Student: An arginine on a loop at this site faces both an aspartate and another arginine on the nanobody. The target is an HTH hxlR-type domain-containing protein from Actinomycetes.

Target sequence: MTRSTAANAQVIDSSGCEAAGGIMSFVSQRWTSAIMLAGARGARHFSEYRRMVGGISPRMLSVRLTELEQHGLVHREVVPSMPVQVRYQLTERGLSLLSAVDAITRWTHEPS

Starting nanobody: QVQLQESGGGLVQPGGSLRLSCAASGDGFSIYRVGWYRQAPGHQRELVAVKYGDIYTYYTESVKGRFTISRDNARKMVYLQMNSLKPEDTAVYYCNADVRLLSDPSIRFEDYWGQGTQVTVSS

Predicted starting complex, target first:
Amino acid sequence: MTRSTAANAQVIDSSGCEAAGGIMSFVSQRWTSAIMLAGARGARHFSEYRRMVGGISPRMLSVRLTELEQHGLVHREVVPSMPVQVRYQLTERGLSLLSAVDAITRWTHEPS
Amino acid sequence: QVQLQESGGGLVQPGGSLRLSCAASGDGFSIYRVGWYRQAPGHQRELVAVKYGDIYTYYTESVKGRFTISRDNARKMVYLQMNSLKPEDTAVYYCNADVRLLSDPSIRFEDYWGQGTQVTVSS
């Protein structure tokens, strides 16, 4: 009687894959990855994001930044200065996700 | 008060190497993001490299594979190792950092710039 080497295998639960699919669907929406890239490349204020993400409307940029904040990928910070400044900075979670996206992008473009 | 001071610029022949250093002086802060920018005469300042701790590093395409950004947290130093230098790399190089002041949690990030160091690549 042969003994299965899969006796130590962990049961694979589809819920982790479904959660990953949700965030990947969000990141794939128009402008979302471009906004994250702009933040990683030094954008802080709304006007900087708008300039770096060509073609985005102010309304769409505001919507996407709010959604990014709600996902914990961007942190909105009110700086108590004169005048008051609002900054949008990628969180560590947002930077980690962007790094994963970059790795996937490199994989798709590497010669085999 | 945080201050950034660059060093290591100079004149070098094509194909040569330089290591730029940026010393961050002061107390009561942590560095969230460090970057190197450059500006050639008649051009806008451009991003060269940026590093967020050990999480994310980006290089502009023209320097990828030739330049390496790194940091030494214990010495509060940031480095840019520049190899295989080309004449088009000639510029003033600026260190930039976003820091979090540990004494004021309501102000999470302040950005600071160095004065710049000249890198000239010519024969």
């Amino acid at each position: 009687m042969t003994r299965s080497t899969a006796a130590n295998a962990q049961v694979i639960d589809s819920s982790g894959c479904e959660a990953a699919g949700g965030i990947m669907s969000f990141v794939s929406q128009r402008w979302t990855s471009a906004i994250m890239l702009a933040g990683a490349r030094g954008a802080r204020h709304f006007s900087e994001y708008r300039r770096m993400v060509g073609g985005i409307s102010p309304r769409m940029l505001s919507v996407r930044l709010t959604e990014l904040e709600q996902h914990g990928l961007v942190h909105r910070e009110v700086v108590p200065s004169m005048p008051v400044q609002v900054r949008y900075q990628l969180t560590e979670r947002g930077l980690s996700l962007l790094s994963a996206v970059d790795a996937i992008t490199r994989w798709t473009h590497e010669p085999s | 008060q945080v201050q950034l001071q660059e060093s290591g610029g100079g004149l070098v022949q094509p194909g040569g190497s330089l290591r730029l250093s940026c010393a961050a002086s002061g107390d009561g802060f942590s560095i969230y993001r460090v970057g190197w920018y450059r500006q050639a005469p008649g051009h806008q300042r451009e991003l060269v490299a940026v590093k967020y701790g050990d999480i994310y590093t980006y290089y502009t395409e023209s320097v990828k594979g030739r330049f390496t950004i790194s940091r030494d947290n214990a010495r509060k130093m940031v480095y840019l190792q520049m190899n295989s230098l080309k004449p088009e790399d000639t510029a003033v190089y600026y260190c930039n950092a976003d820091v979090r002041l540990l004494s004021d949690p309501s102000i999470r990030f302040e950005d600071y710039w160095g004065q710049g160091t000249q890198v000239t690549v010519s024969s």

How do they meet?

Tutor: All structures and binding changes here come from computer prediction, not laboratory measurement. Numbering is sequential along each chain, with no antibody scheme. That arginine is target Arg44, close to binder Asp98 and Arg33. The binder's CDR2 loop lies against the target's helices, around Ala40, Arg41 and Leu95, while CDR1 and CDR3 reach the strand bearing target Gln89.

Student: Taking the start as the working design, what happens to binding with p.Tyr32Leu + p.Ile107Trp?

Tutor: It likely goes down. In CDR1, Tyr32 rests on target Gln89 and hydrogen-bonds to the Leu90 backbone, which a leucine side chain cannot do. In CDR3, Ile107 only grazes target Glu77. The variant cannot be placed reliably, and either substitution could be responsible.

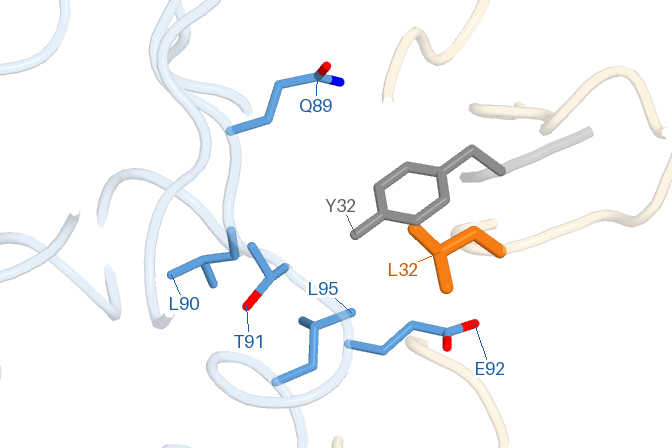
Binder p.Tyr32Leu near target Gln89, Leu90 and Leu95, with the old side chain gray, the new one orange and target residues blue. Each close-up shows one of several predicted models, with close polar atoms joined by dashes; the description keeps to bonds found in a majority of the models.

Student: Rank p.Ile107Pro against the working design.

Tutor: The variant is predicted to bind more strongly, so it becomes the working design. Proline brushes target His75 as well as Glu77. Such light contact explains little, though its ring may help hold CDR3 in a suitable shape.

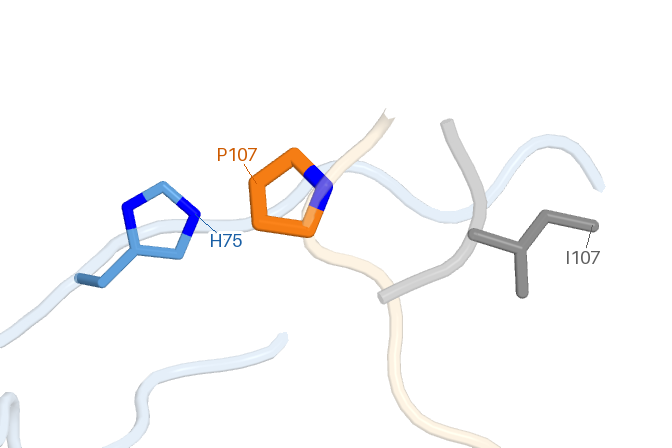
Binder p.Ile107Pro near target His75, with the old binder overlaid on the new pose.

Student: Before I order p.Tyr56Arg, does it hurt binding?

Tutor: Yes, predicted binding suffers badly. Tyr56 in CDR2 covers a nonpolar patch formed by target Ala40, Leu95 and Leu98. The arginine variant has no dependable pose, plausibly because a flexible, charged side chain suits that patch poorly.

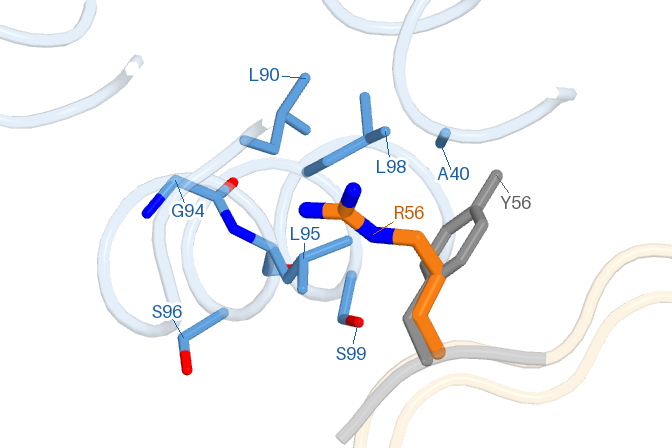
Binder p.Tyr56Arg overlaid on the earlier pose, near target Ala40, Leu95 and Leu98.

Student: Is p.Arg33Asn better, worse or a tie?

Tutor: Far worse, by prediction. Arg33 in CDR1 sits close to the similarly charged target Arg44, so a neutral residue looks attractive, yet no convincing complex emerges. The old contact doesn't explain this; perhaps length or charge matters here in another way.

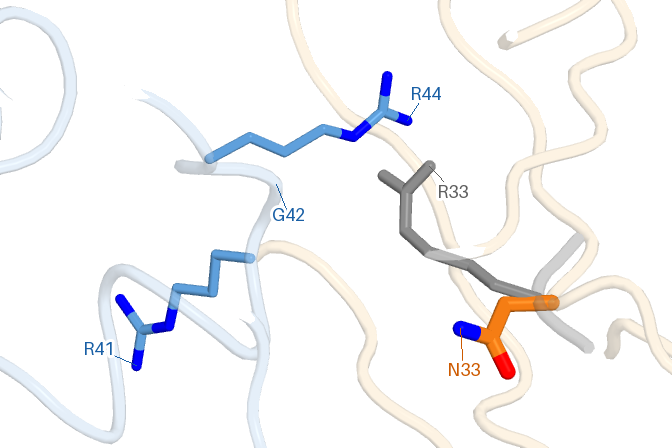
Binder p.Arg33Asn overlaid on the earlier pose, near target Arg41, Gly42 and Arg44.

Student: What does p.Arg33Lys + p.Ser106Glu do to binding?

Tutor: It likely rises, and both substitutions carry forward. Lysine keeps a long, positive side chain near target Arg44, while CDR3 position 106 makes no lasting contact before or after. Binder Asp111 even loses a salt bridge to target Arg44, so the contacts leave the gain unexplained.

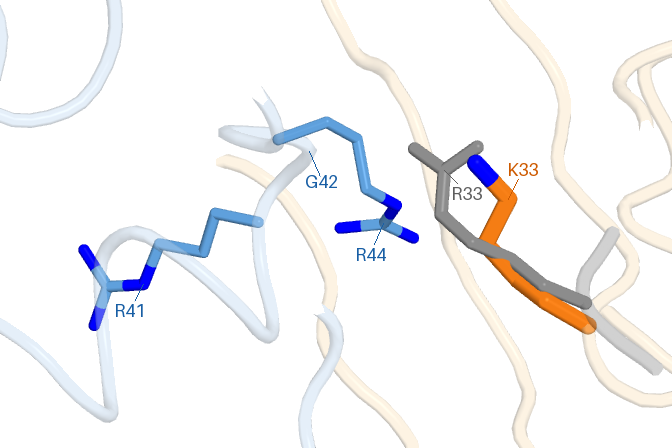
Binder p.Arg33Lys near target Arg41, Gly42 and Arg44.

Student: Which binds more strongly, p.Tyr52Ala + p.Tyr58Phe + p.Arg100Glu or the working design?

Tutor: The working design, by a wide predicted margin. In CDR2, Tyr52 touches target Ala40 and Leu95 and hydrogen-bonds to Arg44 and the Ala40 backbone, while Tyr58 lies against target Arg41. Arg100 in CDR3 has no regular partner. The variant's placement is too uncertain to show which change matters.

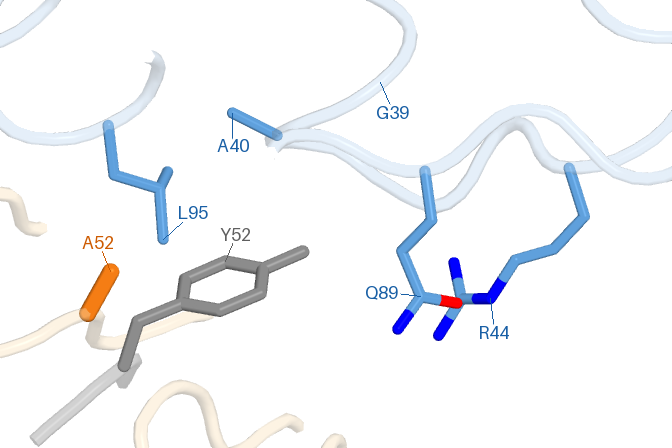
Binder p.Tyr52Ala near target Ala40, Arg44 and Leu95.

Student: Would p.Tyr32Ile + p.Tyr52Phe + p.Tyr58Asp cost any binding?

Tutor: Yes, it is expected to weaken. Ile32 gives up tyrosine's contacts with target Gln89 and Leu90 and only skims Leu95. Phe52, lacking a hydroxyl, loses its hydrogen bonds and settles against target Glu92, Leu95 and Ser96. Asp58 gains a salt bridge to target Arg41, but the binder repositions and its Ile55 loses contact with target Glu92, Leu95 and Ser99. The new bonds apparently don't compensate.

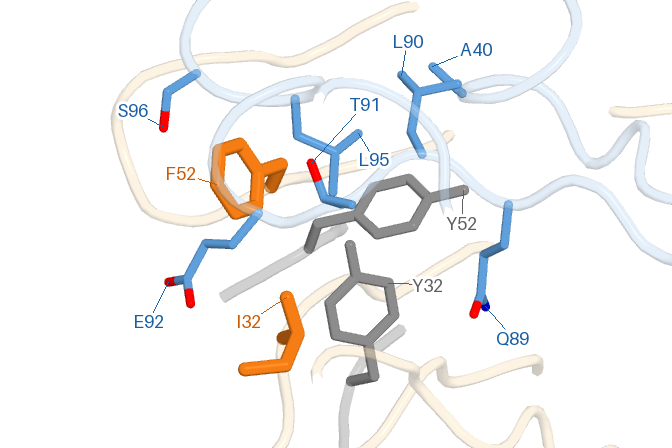
Binder p.Tyr32Ile + p.Tyr52Phe near target Ala40, Gln89, Glu92 and Leu95.

Student: How would you tag p.Tyr58Asp + p.Arg108Ser + p.Asp111Leu?

Tutor: Worse, as modelled. Asp58 again pairs with target Arg41. In CDR3, Ser108 loses arginine's contact with target Pro80, and position 111 trades a glancing touch on target Arg87 for one on Arg44. Binder Phe109 also loses its backbone hydrogen bond to target Glu77, so a looser hold on that strand may outweigh the salt bridge.

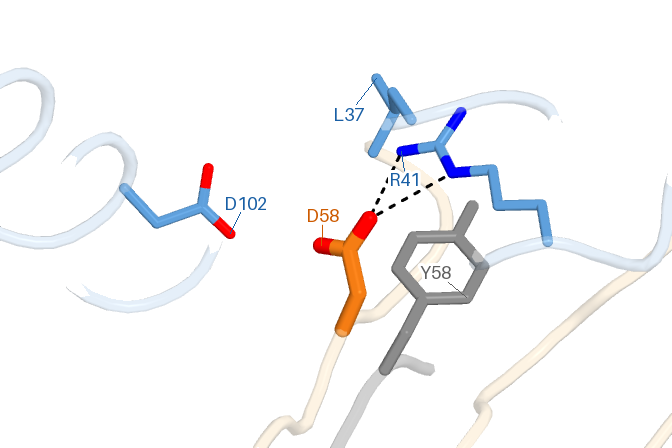
Binder p.Tyr58Asp near target Leu37, Arg41 and Asp102.

Student: Where does binding go with p.Tyr52Ala + p.Tyr58Phe + p.Pro105Ser?

Tutor: It likely goes up, and this becomes the working design. Ala52 retains only the contact with target Leu95, Phe58 stays against target Arg41, and CDR3 position 105 remains uninvolved. Binder Lys33 now hydrogen-bonds to target Gln89 and the Gly39 backbone, perhaps using room the tyrosine vacates. Binder Tyr56 lets go of target Leu95 and Ser99 but bonds to Arg41.

Student: Don't those CDR2 substitutions also appear with p.Arg100Glu?

Tutor: They do, so the different predictions trace to p.Arg100Glu hurting, p.Pro105Ser helping, or both. A poor combination needn't condemn each member.

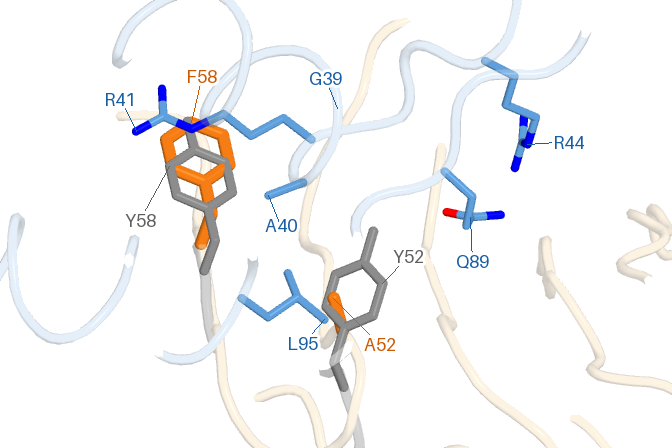
Binder p.Tyr52Ala + p.Tyr58Phe near target Gly39, Ala40, Arg41 and Leu95.

Student: How does p.Arg108Ser + p.Asp111Asn rank against the working design?

Tutor: The working design appears much stronger. Its Arg108 now forms a salt bridge with target Glu77, and its Asp111 forms one with target Arg87. The neutral replacements lose both, and binder Phe109's backbone bond to target Glu77 goes too. A new bridge from binder Arg100 to target Glu92 seems insufficient to replace that charge matching.

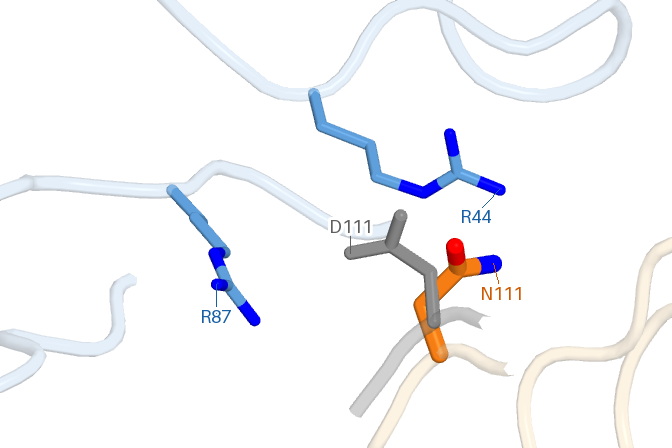
Binder p.Asp111Asn near target Arg44 and Arg87.

Student: If I order p.Phe58Gln, am I giving up binding?

Tutor: Yes, a great deal, the prediction says. Phe58 lies against target Arg41, and an aromatic face is a good partner for arginine's flat, charged end. Glutamine offers no such ring, which may be why the variant finds no reliable placement.

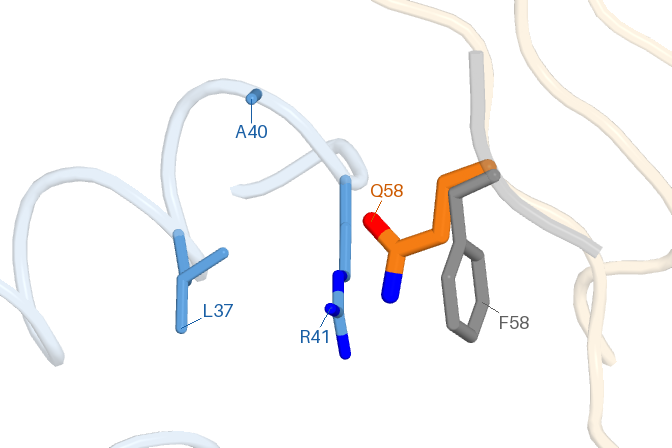
Binder p.Phe58Gln overlaid on the earlier pose, near target Leu37, Ala40 and Arg41.

Student: Better, worse or tie for p.Asp98Ser?

Tutor: Much worse in the model. Asp98 in CDR3 forms salt bridges with target Arg44 and Arg87 and a hydrogen bond with Gln89. With serine, no trustworthy pose results, suggesting that this positive patch needs a negative partner.

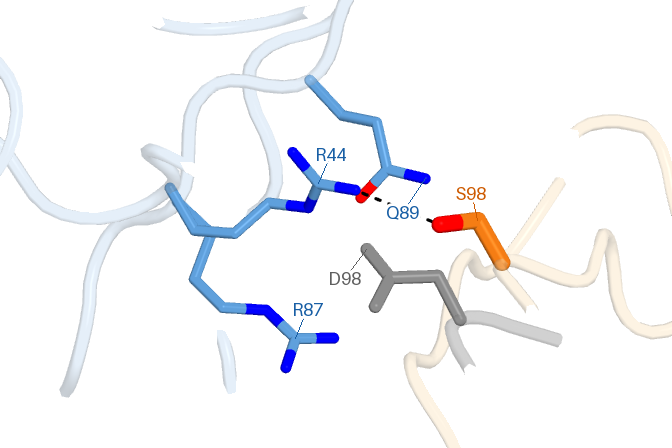
Binder p.Asp98Ser near target Arg44, Arg87 and Gln89.

Student: What happens to binding in the p.Phe58Leu variant?

Tutor: It likely falls sharply. Leucine still touches target Arg41, but the binder sits differently: its Tyr32 loses contact with target Gln89 and the Glu92 backbone, and its Lys33 with the Gly39 backbone. Being nonpolar seems insufficient here; a flat ring may set the binder's angle.

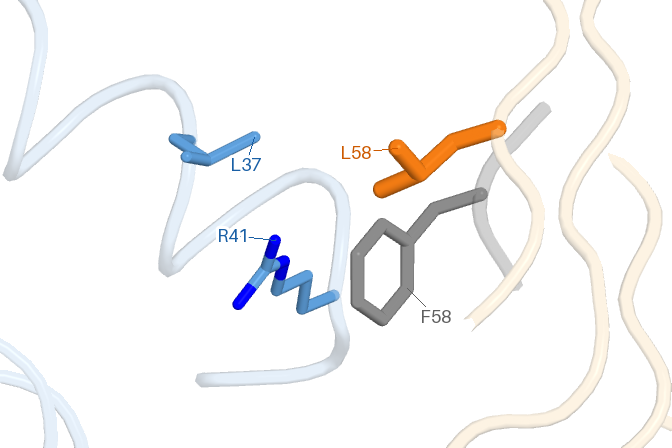
Binder p.Phe58Leu near target Leu37 and Arg41.

Student: Between p.Gly53Tyr + p.Asp111Asn and the working design, which is stronger?

Tutor: The working design has the stronger predicted binding. In CDR2, Tyr53 leans on target Glu92 and Leu95, where glycine hardly reaches Leu95. However, binder Tyr32 loses its bonds to the target's Leu90 and Glu92 backbone, though it gains one to Gln89. Asn111 stays against target Arg44 without the salt bridge to Arg87. Crowding, lost charge or both could be at fault.

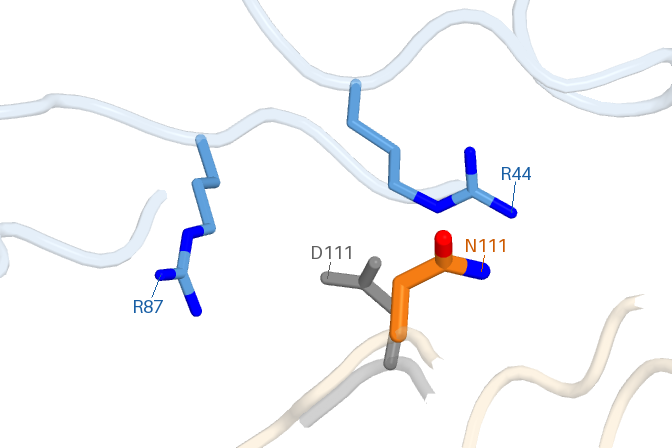
Binder p.Asp111Asn near target Arg44 and Arg87.

Student: Does p.Tyr56Thr + p.Asp98Gly + p.Asp111His harm binding?

Tutor: Yes, the predicted loss is large. Threonine is much smaller than Tyr56, which spans target Leu37, Ala40 and Leu98 and bonds to Arg41. The other substitutions remove the acids facing target Arg44 and Arg87. No credible pose remains, consistent with earlier changes at these positions, though blame can't be divided.

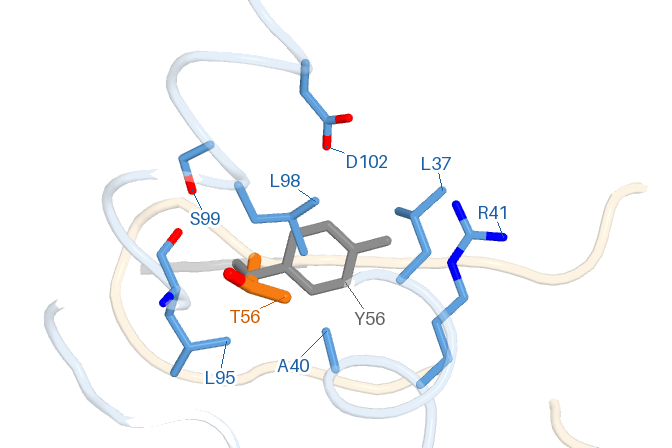
Binder p.Tyr56Thr overlaid on the earlier pose, near target Leu37, Ala40, Arg41 and Leu98.

Student: Give p.Ser30Thr + p.Ser103Gly + p.Asp104Tyr a tag.

Tutor: Better, by prediction, so all three join the working design. Position 30 in CDR1 and positions 103 and 104 in CDR3 stay without persistent target contact. An effect on loop shape is possible, but the contacts offer no explanation.

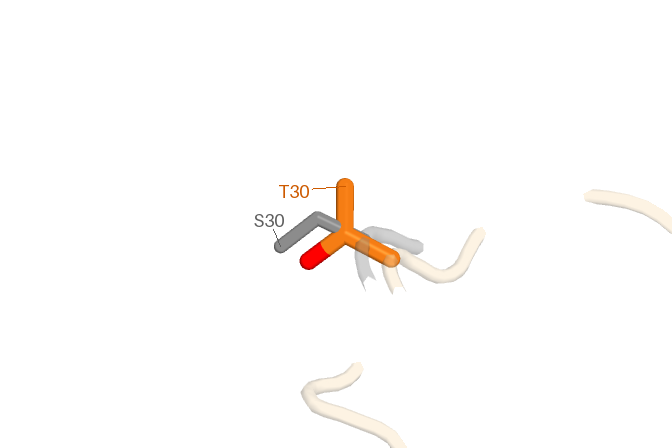
Binder p.Ser30Thr, with no target residue close enough to draw.

Student: How does binding respond to p.Ile55Val + p.Asp98Tyr?

Tutor: It likely drops steeply, and the binder's position becomes uncertain. Ile55 in CDR2 nestles against target Glu92, Leu95 and Ser96, and valine offers less surface. Tyr98 replaces the acid paired with target Arg44 with a bulky, neutral ring. The serine result makes position 98 suspect, but valine is never tested alone.

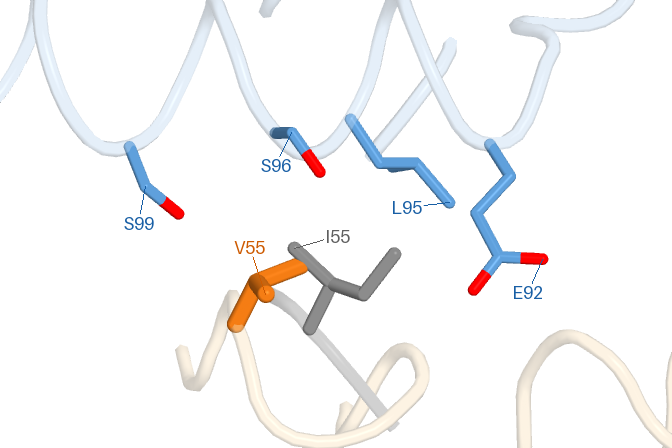
Binder p.Ile55Val near target Glu92, Leu95, Ser96 and Ser99.

Student: Rank p.Phe58Tyr + p.Asn96Asp + p.Phe109Thr against the working design.

Tutor: The working design looks far stronger in the prediction. Tyr58 keeps the contact with target Arg41. In CDR3, Asp96 loses asparagine's hydrogen bond to target Arg44 despite its attractive charge. Thr109 keeps the backbone bond to target Glu77 but no longer covers Gln89, and binder Tyr32 leaves that residue too. Since earlier designs accommodate Tyr58, the CDR3 changes seem likelier causes.

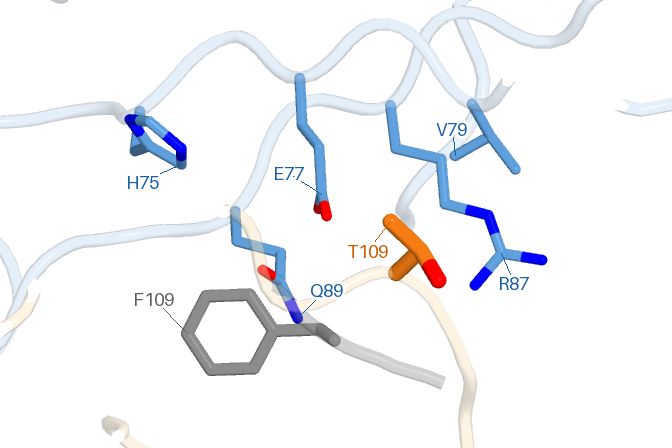
Binder p.Phe109Thr near target Glu77, Arg87 and Gln89.

Student: Before I order p.Tyr32Asn + p.Lys33Ser + p.Ala52Ser, is there a binding penalty?

Tutor: Yes, a heavy one is predicted. Asn32 merely grazes target Gln89, abandoning tyrosine's hold on Leu90, Glu92 and Leu95. Ser33 bonds to target Arg44 but loses lysine's bonds to Gly39 and Gln89. Ser52 keeps target Leu95 and adds a bond to the Ala40 backbone. These small polar residues apparently cannot replace the reach of the larger CDR1 side chains.

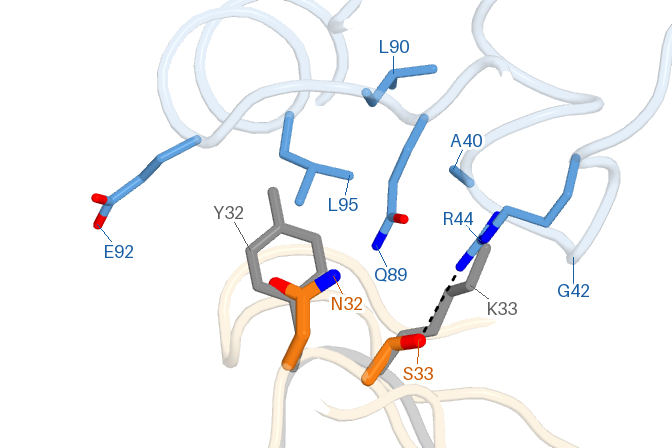
Binder p.Tyr32Asn + p.Lys33Ser near target Arg44, Gln89, Leu90 and Glu92.

Student: Which design comes out best overall?

Tutor: The one from the step introducing p.Ser30Thr + p.Ser103Gly + p.Asp104Tyr, which also carries p.Arg33Lys + p.Tyr52Ala + p.Tyr58Phe + p.Pro105Ser + p.Ser106Glu + p.Ile107Pro. Its predicted binding is far better than the start's, with moderate confidence in the interface.

Final nanobody: QVQLQESGGGLVQPGGSLRLSCAASGDGFTIYKVGWYRQAPGHQRELVAVKAGDIYTFYTESVKGRFTISRDNARKMVYLQMNSLKPEDTAVYYCNADVRLLGYSEPRFEDYWGQGTQVTVSS

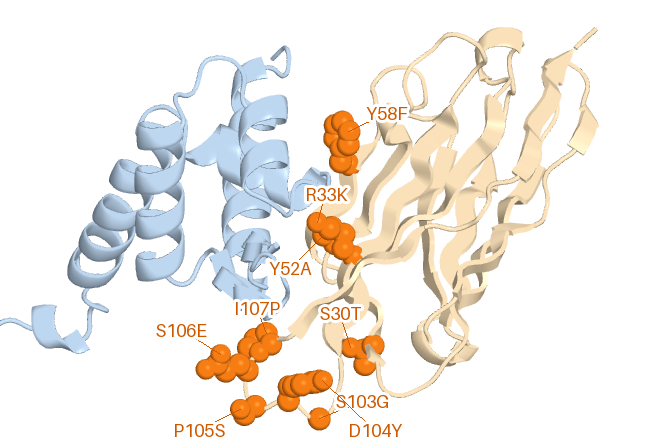
The final complex, with the target pale blue, the binder pale orange and side chains that differ from the start as orange spheres.

Student: So what does this target want from a binder?

Tutor: The predictions favor aromatic rings at binder positions 56 and 58, one over target Ala40 and Leu98 and the other against Arg41. They favor an acid at binder position 98 facing target Arg44, a long, positive side chain at 33, and proline over isoleucine at 107. Single substitutions support each of these.

Combined changes give less certain support for binder Tyr32 across target Gln89 to Leu95, Ile55 against that helix, and a small Ala52 beside Leu95. The same goes for binder Asn96 and Asp111 by the target's Arg44 and Arg87, and binder Arg108 and Phe109 by its Glu77 and Gln89.

The predictions argue against putting arginine on the nonpolar patch, removing the ring at binder position 58, shortening 32 and 33, or neutralizing the CDR3 salt bridges. They also caution against trading established contacts for a new salt bridge or hydrogen bond.